# Tuning a minibinder against a MazF family protein

The target is a MazF family transcriptional regulator from Gammaproteobacteria: MGALTTGQVVVLPFPFSDLTQNKSRPALLLANAERGDWVACQITSRAYTDIRAIEINNDNFIDGSLHCVSYARVGKLFTAHESLFSGIVGKLGEEKLNEIKSAVISLLQNTNDTSL

The starting minibinder has 75 residues: NIVDALFPSFSPFTPEKYSGVNRKEMKKVFKRLFKKYLASKEIKKGKLTADEVLDQFKKMHKEFTEEISKLEKQQ

A model of the two together, with the target as the first chain:
């Protein structure tokens, strides 16, 4: 795997799987956690009732794409080792990346959810 | 609460790496470290930038992994 950076969208097996399921899902790299570990958030193509999800369009990518409108689920943060990553799909531009990072901060700051 | 929402996801992709550790003990470690790094006054007061908050998350992950590895070796 080439050098990884924040803002890249990678593909890795579904959480809690041992790879025998052969199902991979995209995730957005938010921070390098050293020793090959990364803080990431789940990306999904289903626009259902997750009020914290941040929309990602193809125009938000500076490299690559996801082919359809997708959503960064900032409430589904996790860590994963880069050895699990089967590929890089693309990279988000700074504006969208900063929007998603700000939503993570709001989650941690706002214990009185006032979502509209 | 936020701790219960995040704990199941923290390092979920390497279950065999942590299979020898009691989940109650893992949750105790996670809860303590979450309070130390992510429930700080600085974050709640908005004193940290986005990158600085994510740095706290990285520190929490590192310390969590180290403590869980120690528990696993003691098992």
């Amino acid at each position: 795997m080439g050098a990884l950076t924040t803002g890249q969208v990678v593909v890795l097996p579904f959480p809690f799987s041992d790879l025998t399921q052969n199902k991979s899902r995209p995730a957005l790299l938010l921070a390098n956690a050293e020793r090959g570990d990364w803080v990431a958030c789940q990306i999904t193509s289903r626009a259902y009732t997750d009020i914290r999800a941040i929309e990602i369009n193809n125009d938000n990518f500076i490299d690559g794409s996801l082919h359809c409108v997708s959503y960064a689920r900032v409430g589904k943060l996790f860590t994963a080792h880069e050895s699990l990553f089967s590929g890089i799909v693309g990279k988000l531009g700074e504006e969208k990346l900063n929007e998603i990072k700000s939503a993570v901060i709001s989650l941690l700051q706002n214990t009185n959810d006032t979502s509209l | 609460n936020i701790v219960d929402a995040l704990f199941p996801s923290f390092s979920p992709f390497t279950p065999e790496k942590y299979s020898g550790v009691n989940r109650k003990e893992m949750k105790k470690v996670f809860k303590r470290l979450f309070k130390k790094y992510l429930a700080s006054k600085e974050i709640k007061k908005g004193k940290l930038t986005a990158d600085e908050v994510l740095d706290q998350f990285k520190k929490m992950h590192k310390e969590f992994t180290e403590e869980i590895s120690k528990l696993e070796k003691q098992q």

The target site includes a nonpolar stretch from L12 to F16, a strand from L77 to A80, acidic E34 and D37, and a helix bearing V104, I105 and L108. All structures and outcomes here come from computational prediction and scoring of the interface, not from measurement.

Each variant is compared with its parent, the best design so far. Residues belong to the binder unless marked as the target's.

## 1. What does F10Y/F13V/F34A/H61N do?

These positions span helices 1, 2 and 4, but the starting design has no reliable placement on the target, so their contacts are unknown. The variant is inferior by the score. It also lacks a dependable pose, leaving the loss unexplained.

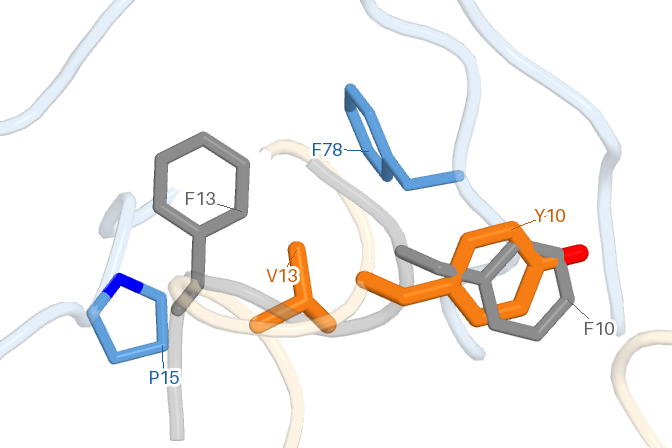
F13V and F10Y near target P15 and F78, with the old binder laid onto the new pose, old side chains gray, new ones orange and target residues blue. In every panel, a dashed line is a polar contact in that particular model; the text follows the consensus of the predictions, so the two can differ.

## 2. How does F57Y fare?

This mutation adds a hydroxyl to a helix 4 ring whose partners are uncertain. Predicted affinity falls. The position may prefer a nonpolar side chain, though no trustworthy contacts confirm this.

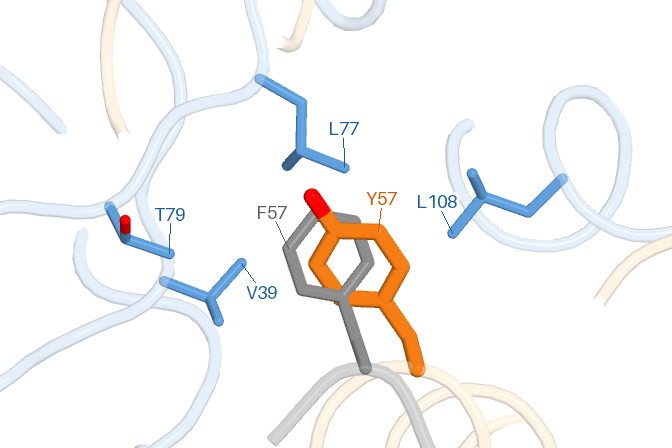
F57Y beside target V39, L77, T79 and L108.

## 3. What follows from I43A?

I43, in helix 3 and without established contacts, is trimmed to alanine. The change is predicted to impair binding. Lost hydrophobic bulk could be responsible, but the pose remains unresolved.

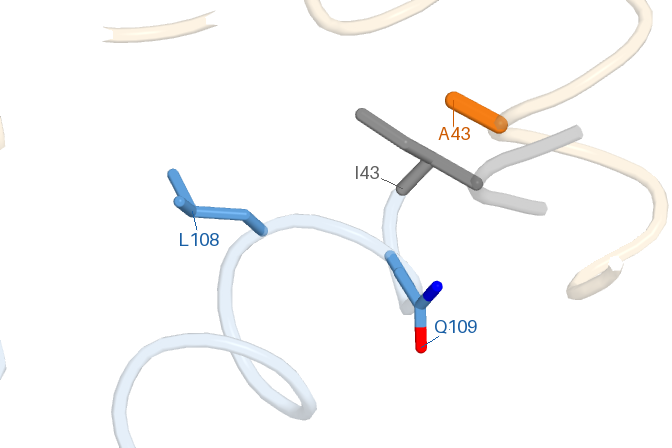
I43A with target L108 and Q109.

## 4. What happens with P15A/K62R?

Neither P15 in helix 1 nor K62 in helix 4 has known partners. Predicted affinity rises, and this variant becomes the parent.

The binder now has a credible pose, in which R62 forms a salt bridge with target E34 and A15 makes no consistent contact. Arginine may suit the acidic patch, while removing proline may steady helix 1. Either mutation could account for the gain.

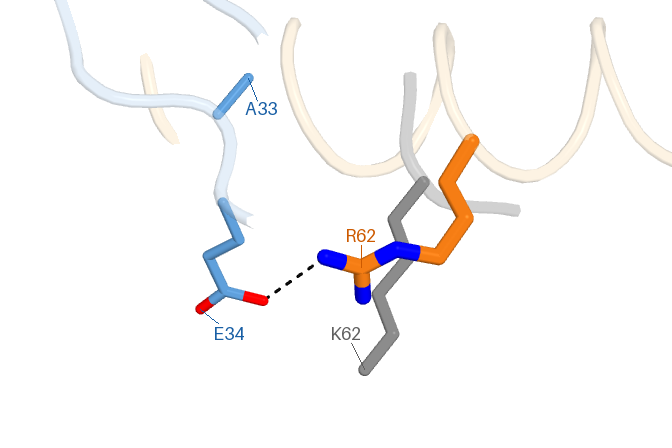
K62R near target A33 and E34.

## 5. How does F10S/P12S/T14N/E72L compare?

F10 grazes target L77, F78 and T79, and P12 rests against target P15 and F16. T14 and E72 have no regular partners. Predicted affinity is far lower, and the pose becomes uncertain. Small polar serines probably cover these largely nonpolar surfaces poorly.

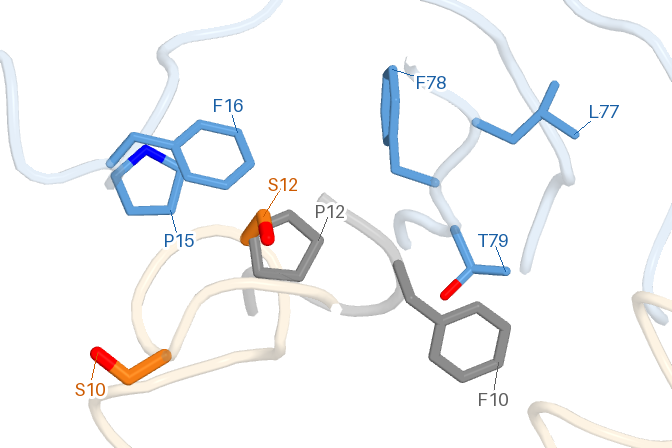
P12S and F10S laid onto the parent's pose, near target P15, F16 and F78.

## 6. What is the effect of F10R/F13Y/E16K/G46F?

F10 skims the target strand, while F13 nestles among target L12, P15, A80 and L84. E16 meets target P15, and the loop residue G46 brushes target Q109. This variant is far inferior by the score and cannot be placed reliably. Added positive charge on helix 1 or a stiffer loop might be the cause.

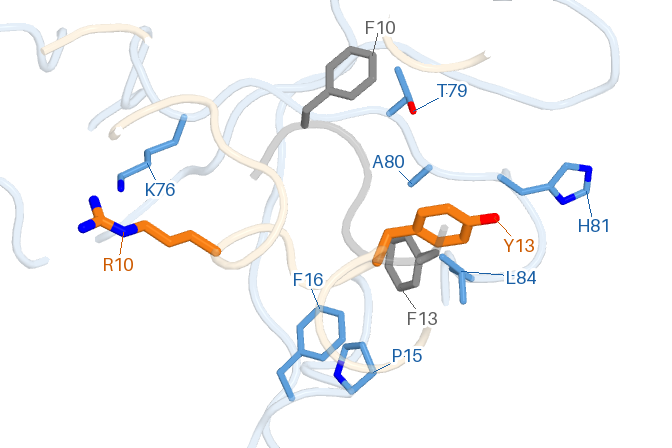
F13Y and F10R among target P15, K76, T79, A80 and L84.

## 7. Where does E16D/L54Q lead?

E16 lies against target P15, and L54 in helix 4 against target L30, A31 and K101. Predicted affinity falls sharply, with no clear pose remaining. Glutamine's polar amide may fit poorly where leucine sits, although its effect is not isolated.

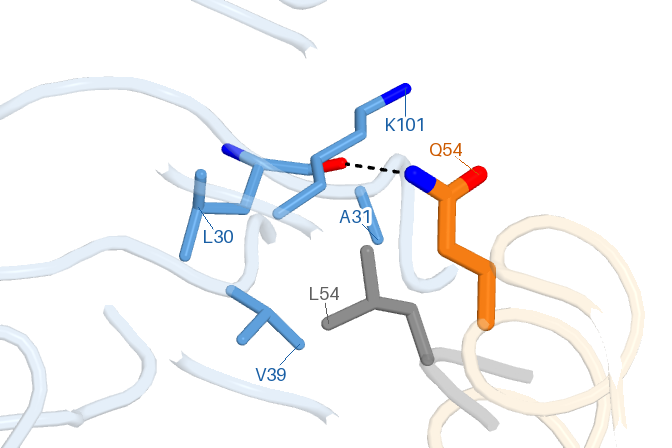
L54Q with target L30, A31, V39 and K101.

## 8. What comes of E16Y/I43H/K44Y/H61R?

E16 touches target P15, I43 leans on target L108, and K44 grazes target Q109 and T111. H61 hydrogen-bonds to target D37 and T79. The set is predicted to impair binding severely, and the placement becomes doubtful. Arginine may be too long to reproduce histidine's bonds, and position 43 loses an aliphatic partner for the target's leucine.

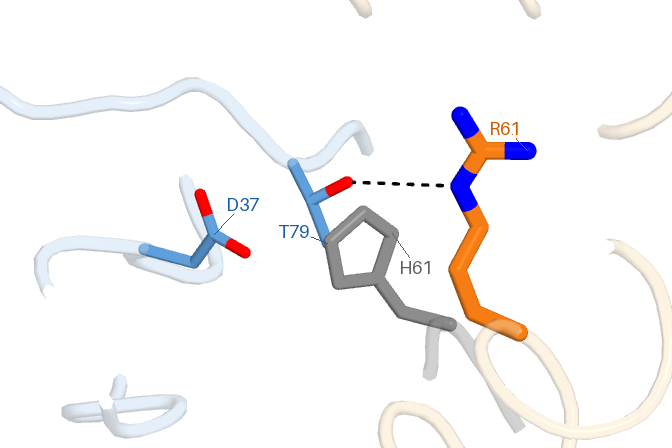
H61R beside target D37 and T79.

## 9. How does I2V/F13Y/E16D/K58Q perform?

I2 contacts target L107, F13 fills the pocket around target L12 and L84, and E16 meets target P15. K58 lies along target N32 and A33, hydrogen-bonding to the former's backbone. Predicted affinity is about the same, so the parent stays.

V2 retains its contact, and Y13 keeps the pocket while adding target F78 and a hydrogen bond to the target P13 backbone. However, D16 only brushes target L19, Q58 keeps just target A33, and H61 loses its hydrogen bonds. Gains and losses may cancel.

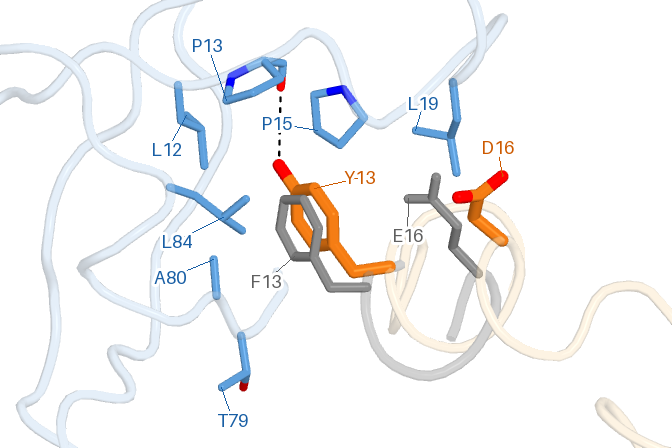
F13Y and E16D near target L12, P13, P15, L19 and L84.

## 10. What does F57L do?

F57 sits against target V39, L77 and T79. Predicted affinity is essentially unchanged, and the mutation is not kept. L57 reaches only target V39, while F10 settles onto target T79. A smaller hydrophobic residue seems adequate, perhaps helped by that adjustment.

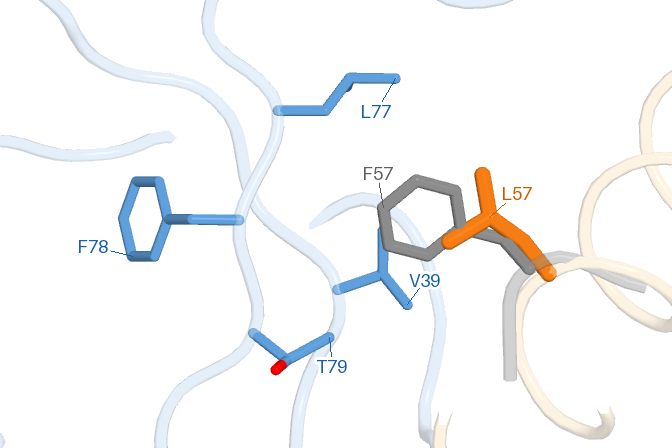
F57L with target V39, L77, F78 and T79.

## 11. What about F57N/K58R?

F57 covers target V39, L77 and T79, while K58 bonds to the target N32 backbone. The pair is far inferior by the score and has no convincing pose. Since leucine is tolerated at 57 and tyrosine is unfavorable, polarity there is a plausible cause, though K58R may contribute.

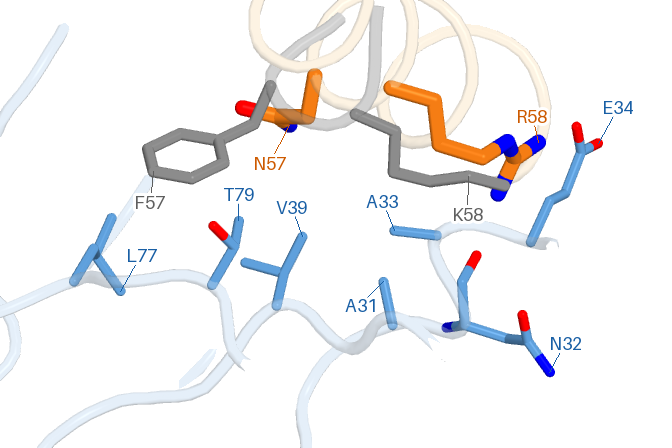
F57N and K58R laid onto the parent's pose, near target N32, V39 and L77.

## 12. How does S11N/F13L/E16S/L54I fare?

S11 has no stable partner, F13 occupies its pocket, E16 touches target P15, and L54 meets target L30, A31 and K101. Predicted affinity is much lower, and the new contacts cannot be trusted. Leucine may fill the pocket less well than a ring, and β-branched isoleucine may fit helix 4 awkwardly.

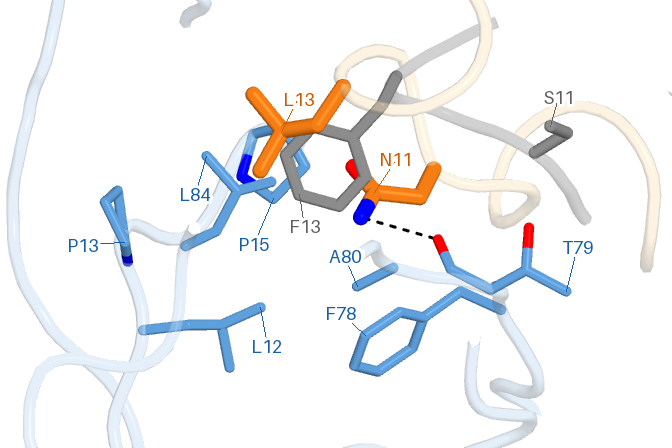
F13L and S11N near target L12, P15, F78, A80 and L84.

## 13. What happens with T14I?

T14 in helix 1 makes no lasting contact with the target. The mutation is predicted to improve binding and is carried forward.

I14 itself only grazes target T79, but S9 gains a hydrogen bond to the target K76 backbone, and F10 presses against target F78 and T79. The benefit may be indirect, with helix 1 seated more closely along the strand.

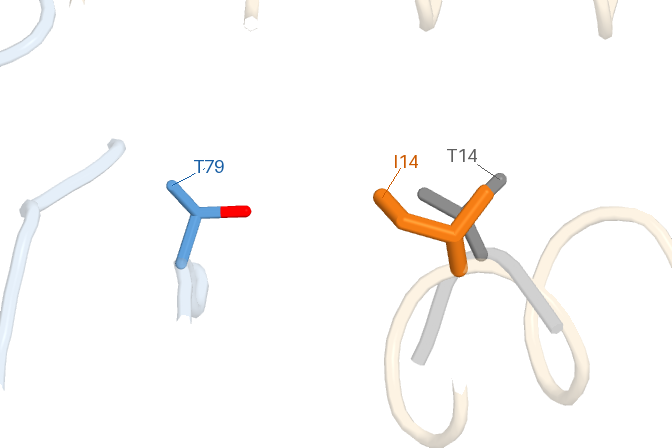
T14I beside target T79.

## 14. What is the effect of P12L/A50D/L54G/E66D?

P12 rests on target P15 and F16. In helix 4, A50 touches target K101 and I105, L54 meets target L30, A31 and K101, and E66 has no regular partner. Predicted affinity is far higher, making this the new parent.

L12 extends its reach to target F14. D50 stays against target K101, G54 just brushes target A31, and D66 remains unengaged. F57 gains target V104, although some contacts disappear, including the salt bridge from D51 to target K101. Leucine may cover the aromatic loop better, and glycine may let helix 4 settle differently, but no single mutation can take the credit.

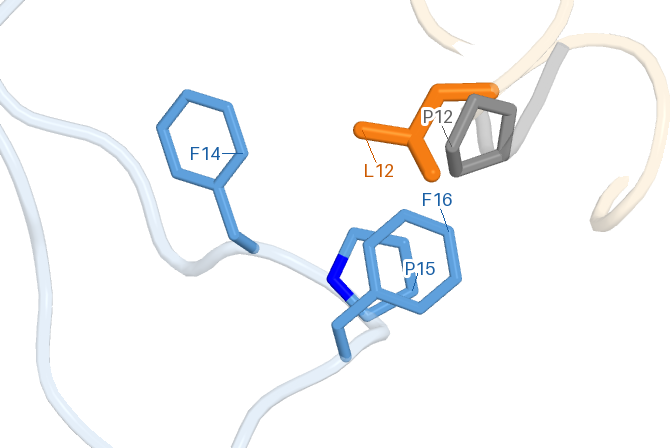
P12L with target F14, P15 and F16.

## 15. How does K44N/K58M compare?

K44 lightly touches target Q109 and T111, and in this parent K58 forms a salt bridge with target E34. The variant is inferior by the score. N44 has no consistent contact, while M58 lies against target A31, A33 and V39. The extra nonpolar packing apparently fails to repay the lost charge pair.

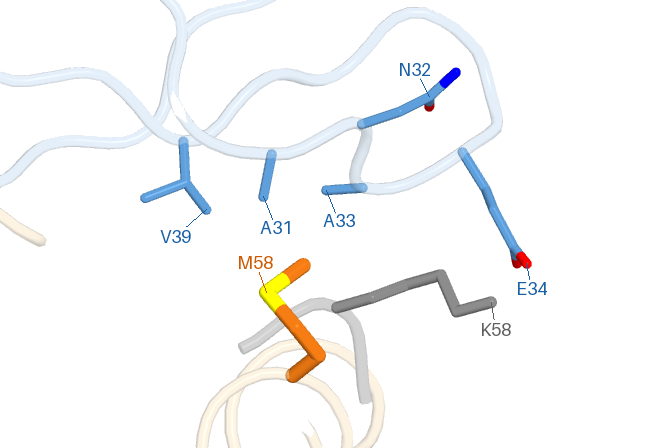
K58M among target A31, A33, E34 and V39.

## 16. What follows from N1K/A5L/F10L/F13E?

N1 meets target D113, and A5 skims target G75. F10 contacts target T79 and shares a backbone hydrogen bond with target L77, while F13 fills its pocket. Predicted affinity falls steeply, and the pose is no longer credible. Putting glutamate's charge in a hydrophobic pocket is the likeliest cost.

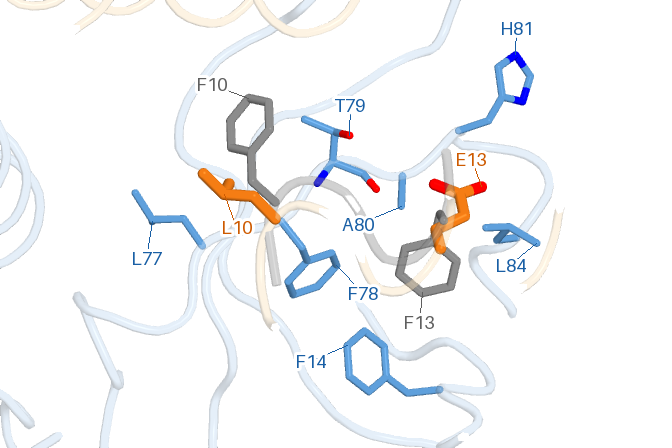
F13E and F10L near target F14, L77, F78, T79 and L84.

## 17. Where does S9W/L12V/D50Y/K58N lead?

S9 hydrogen-bonds to the target L77 backbone, and L12 covers target F14, P15 and F16. D50 touches target K101, and K58 pairs with target E34. Together the mutations are predicted to impair binding.

W9 spreads across target F14, Q42 and K76 to F78, and Y50 reaches target L30, K101, V104 and I105. Yet V12 retains only target P15, and N58 trades the salt bridge for a hydrogen bond. These losses may outweigh what the large rings add.

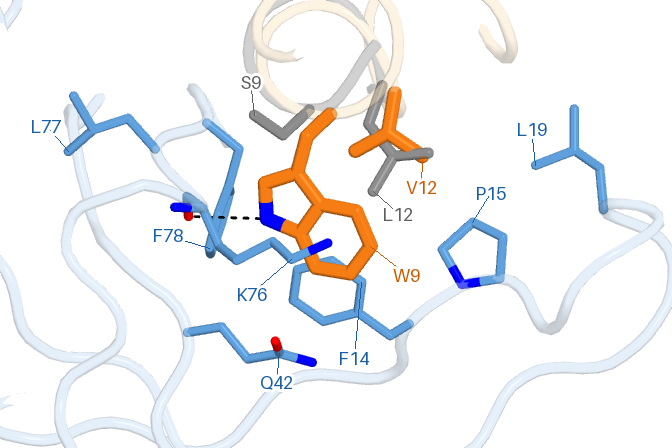
S9W and L12V with target F14, P15, Q42, K76 and F78.

## 18. What comes of I2L/F13Q/H61A/R62D?

I2 touches target L107, F13 sits in its pocket, and H61 bonds to target D37 and T79. R62 now forms its salt bridge with target D37, close to target R35. Predicted affinity is far lower, with no dependable placement. A polar pocket residue, missing hydrogen bonds and an acid facing the acidic patch could each contribute.

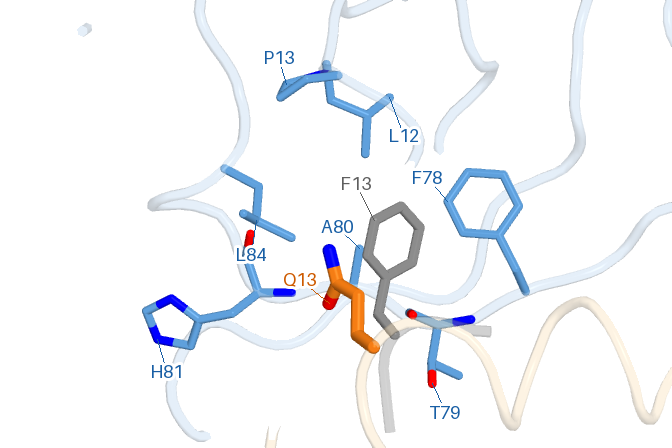
F13Q laid onto the parent's pose, near target L12, F78, A80 and L84.

## 19. How does F10Y/L12P/V29I/I43F perform?

F10 lies along the target strand, and L12 covers target F14 to F16. I43 contacts target L108 and bonds through its backbone to target Q109, while V29 has no regular partner. The variant is far inferior by the score, and its pose is unresolved. Restoring proline may cost loop coverage, and larger residues at 10 and 43 may crowd the interface.

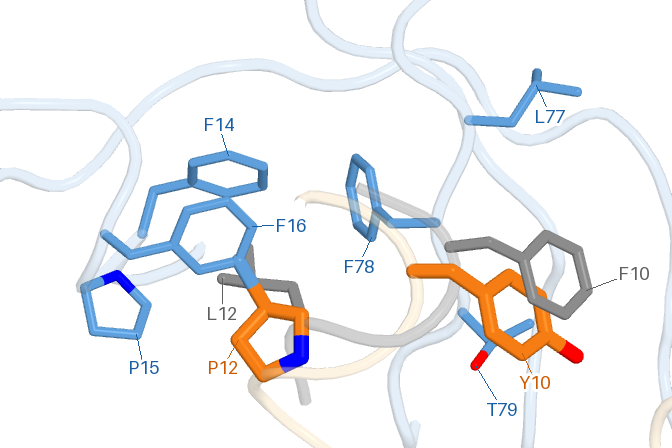
F10Y and L12P near target F14, P15, F16, L77 and T79.

## The resulting design

The best design is variant 14, which carries P12L/T14I/P15A/A50D/L54G/K62R/E66D. It is far superior to the start by the score, and its interface is predicted with confidence.

Its sequence is: NIVDALFPSFSLFIAEKYSGVNRKEMKKVFKRLFKKYLASKEIKKGKLTDDEVGDQFKKMHREFTDEISKLEKQQ

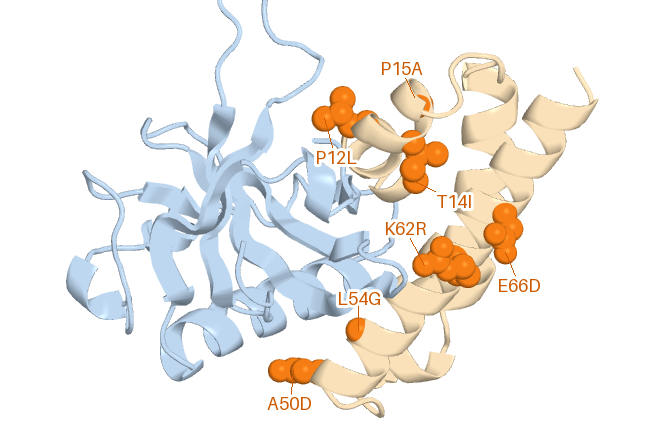
The final complex, with the target pale blue, the binder pale orange and side chains that differ from the start as orange spheres.

## What this target wants from a binder

On helix 1, the predictions favor an aromatic residue at 13 for the pocket around target L12, F78 and L84, and leucine at 12 over target F14 to F16. S9 and F10 hydrogen-bond to the target strand's backbone, and isoleucine at 14 helps despite little direct contact.

The target helix is met by hydrophobic I2, F34, L38, I43, V53 and F57, with leucine tolerated at 57 in an earlier parent. At target E34 and D37, the predictions favor positive residues at 58 and 62 and a hydrogen-bonding histidine at 61.

The predictions argue against shrinking I43 to alanine or adding polarity at 57. Less directly, because the mutations come in groups, they also disfavor removing the ring at 13, replacing F10 or H61, and giving up the salt bridges at the acidic patch for more nonpolar contact.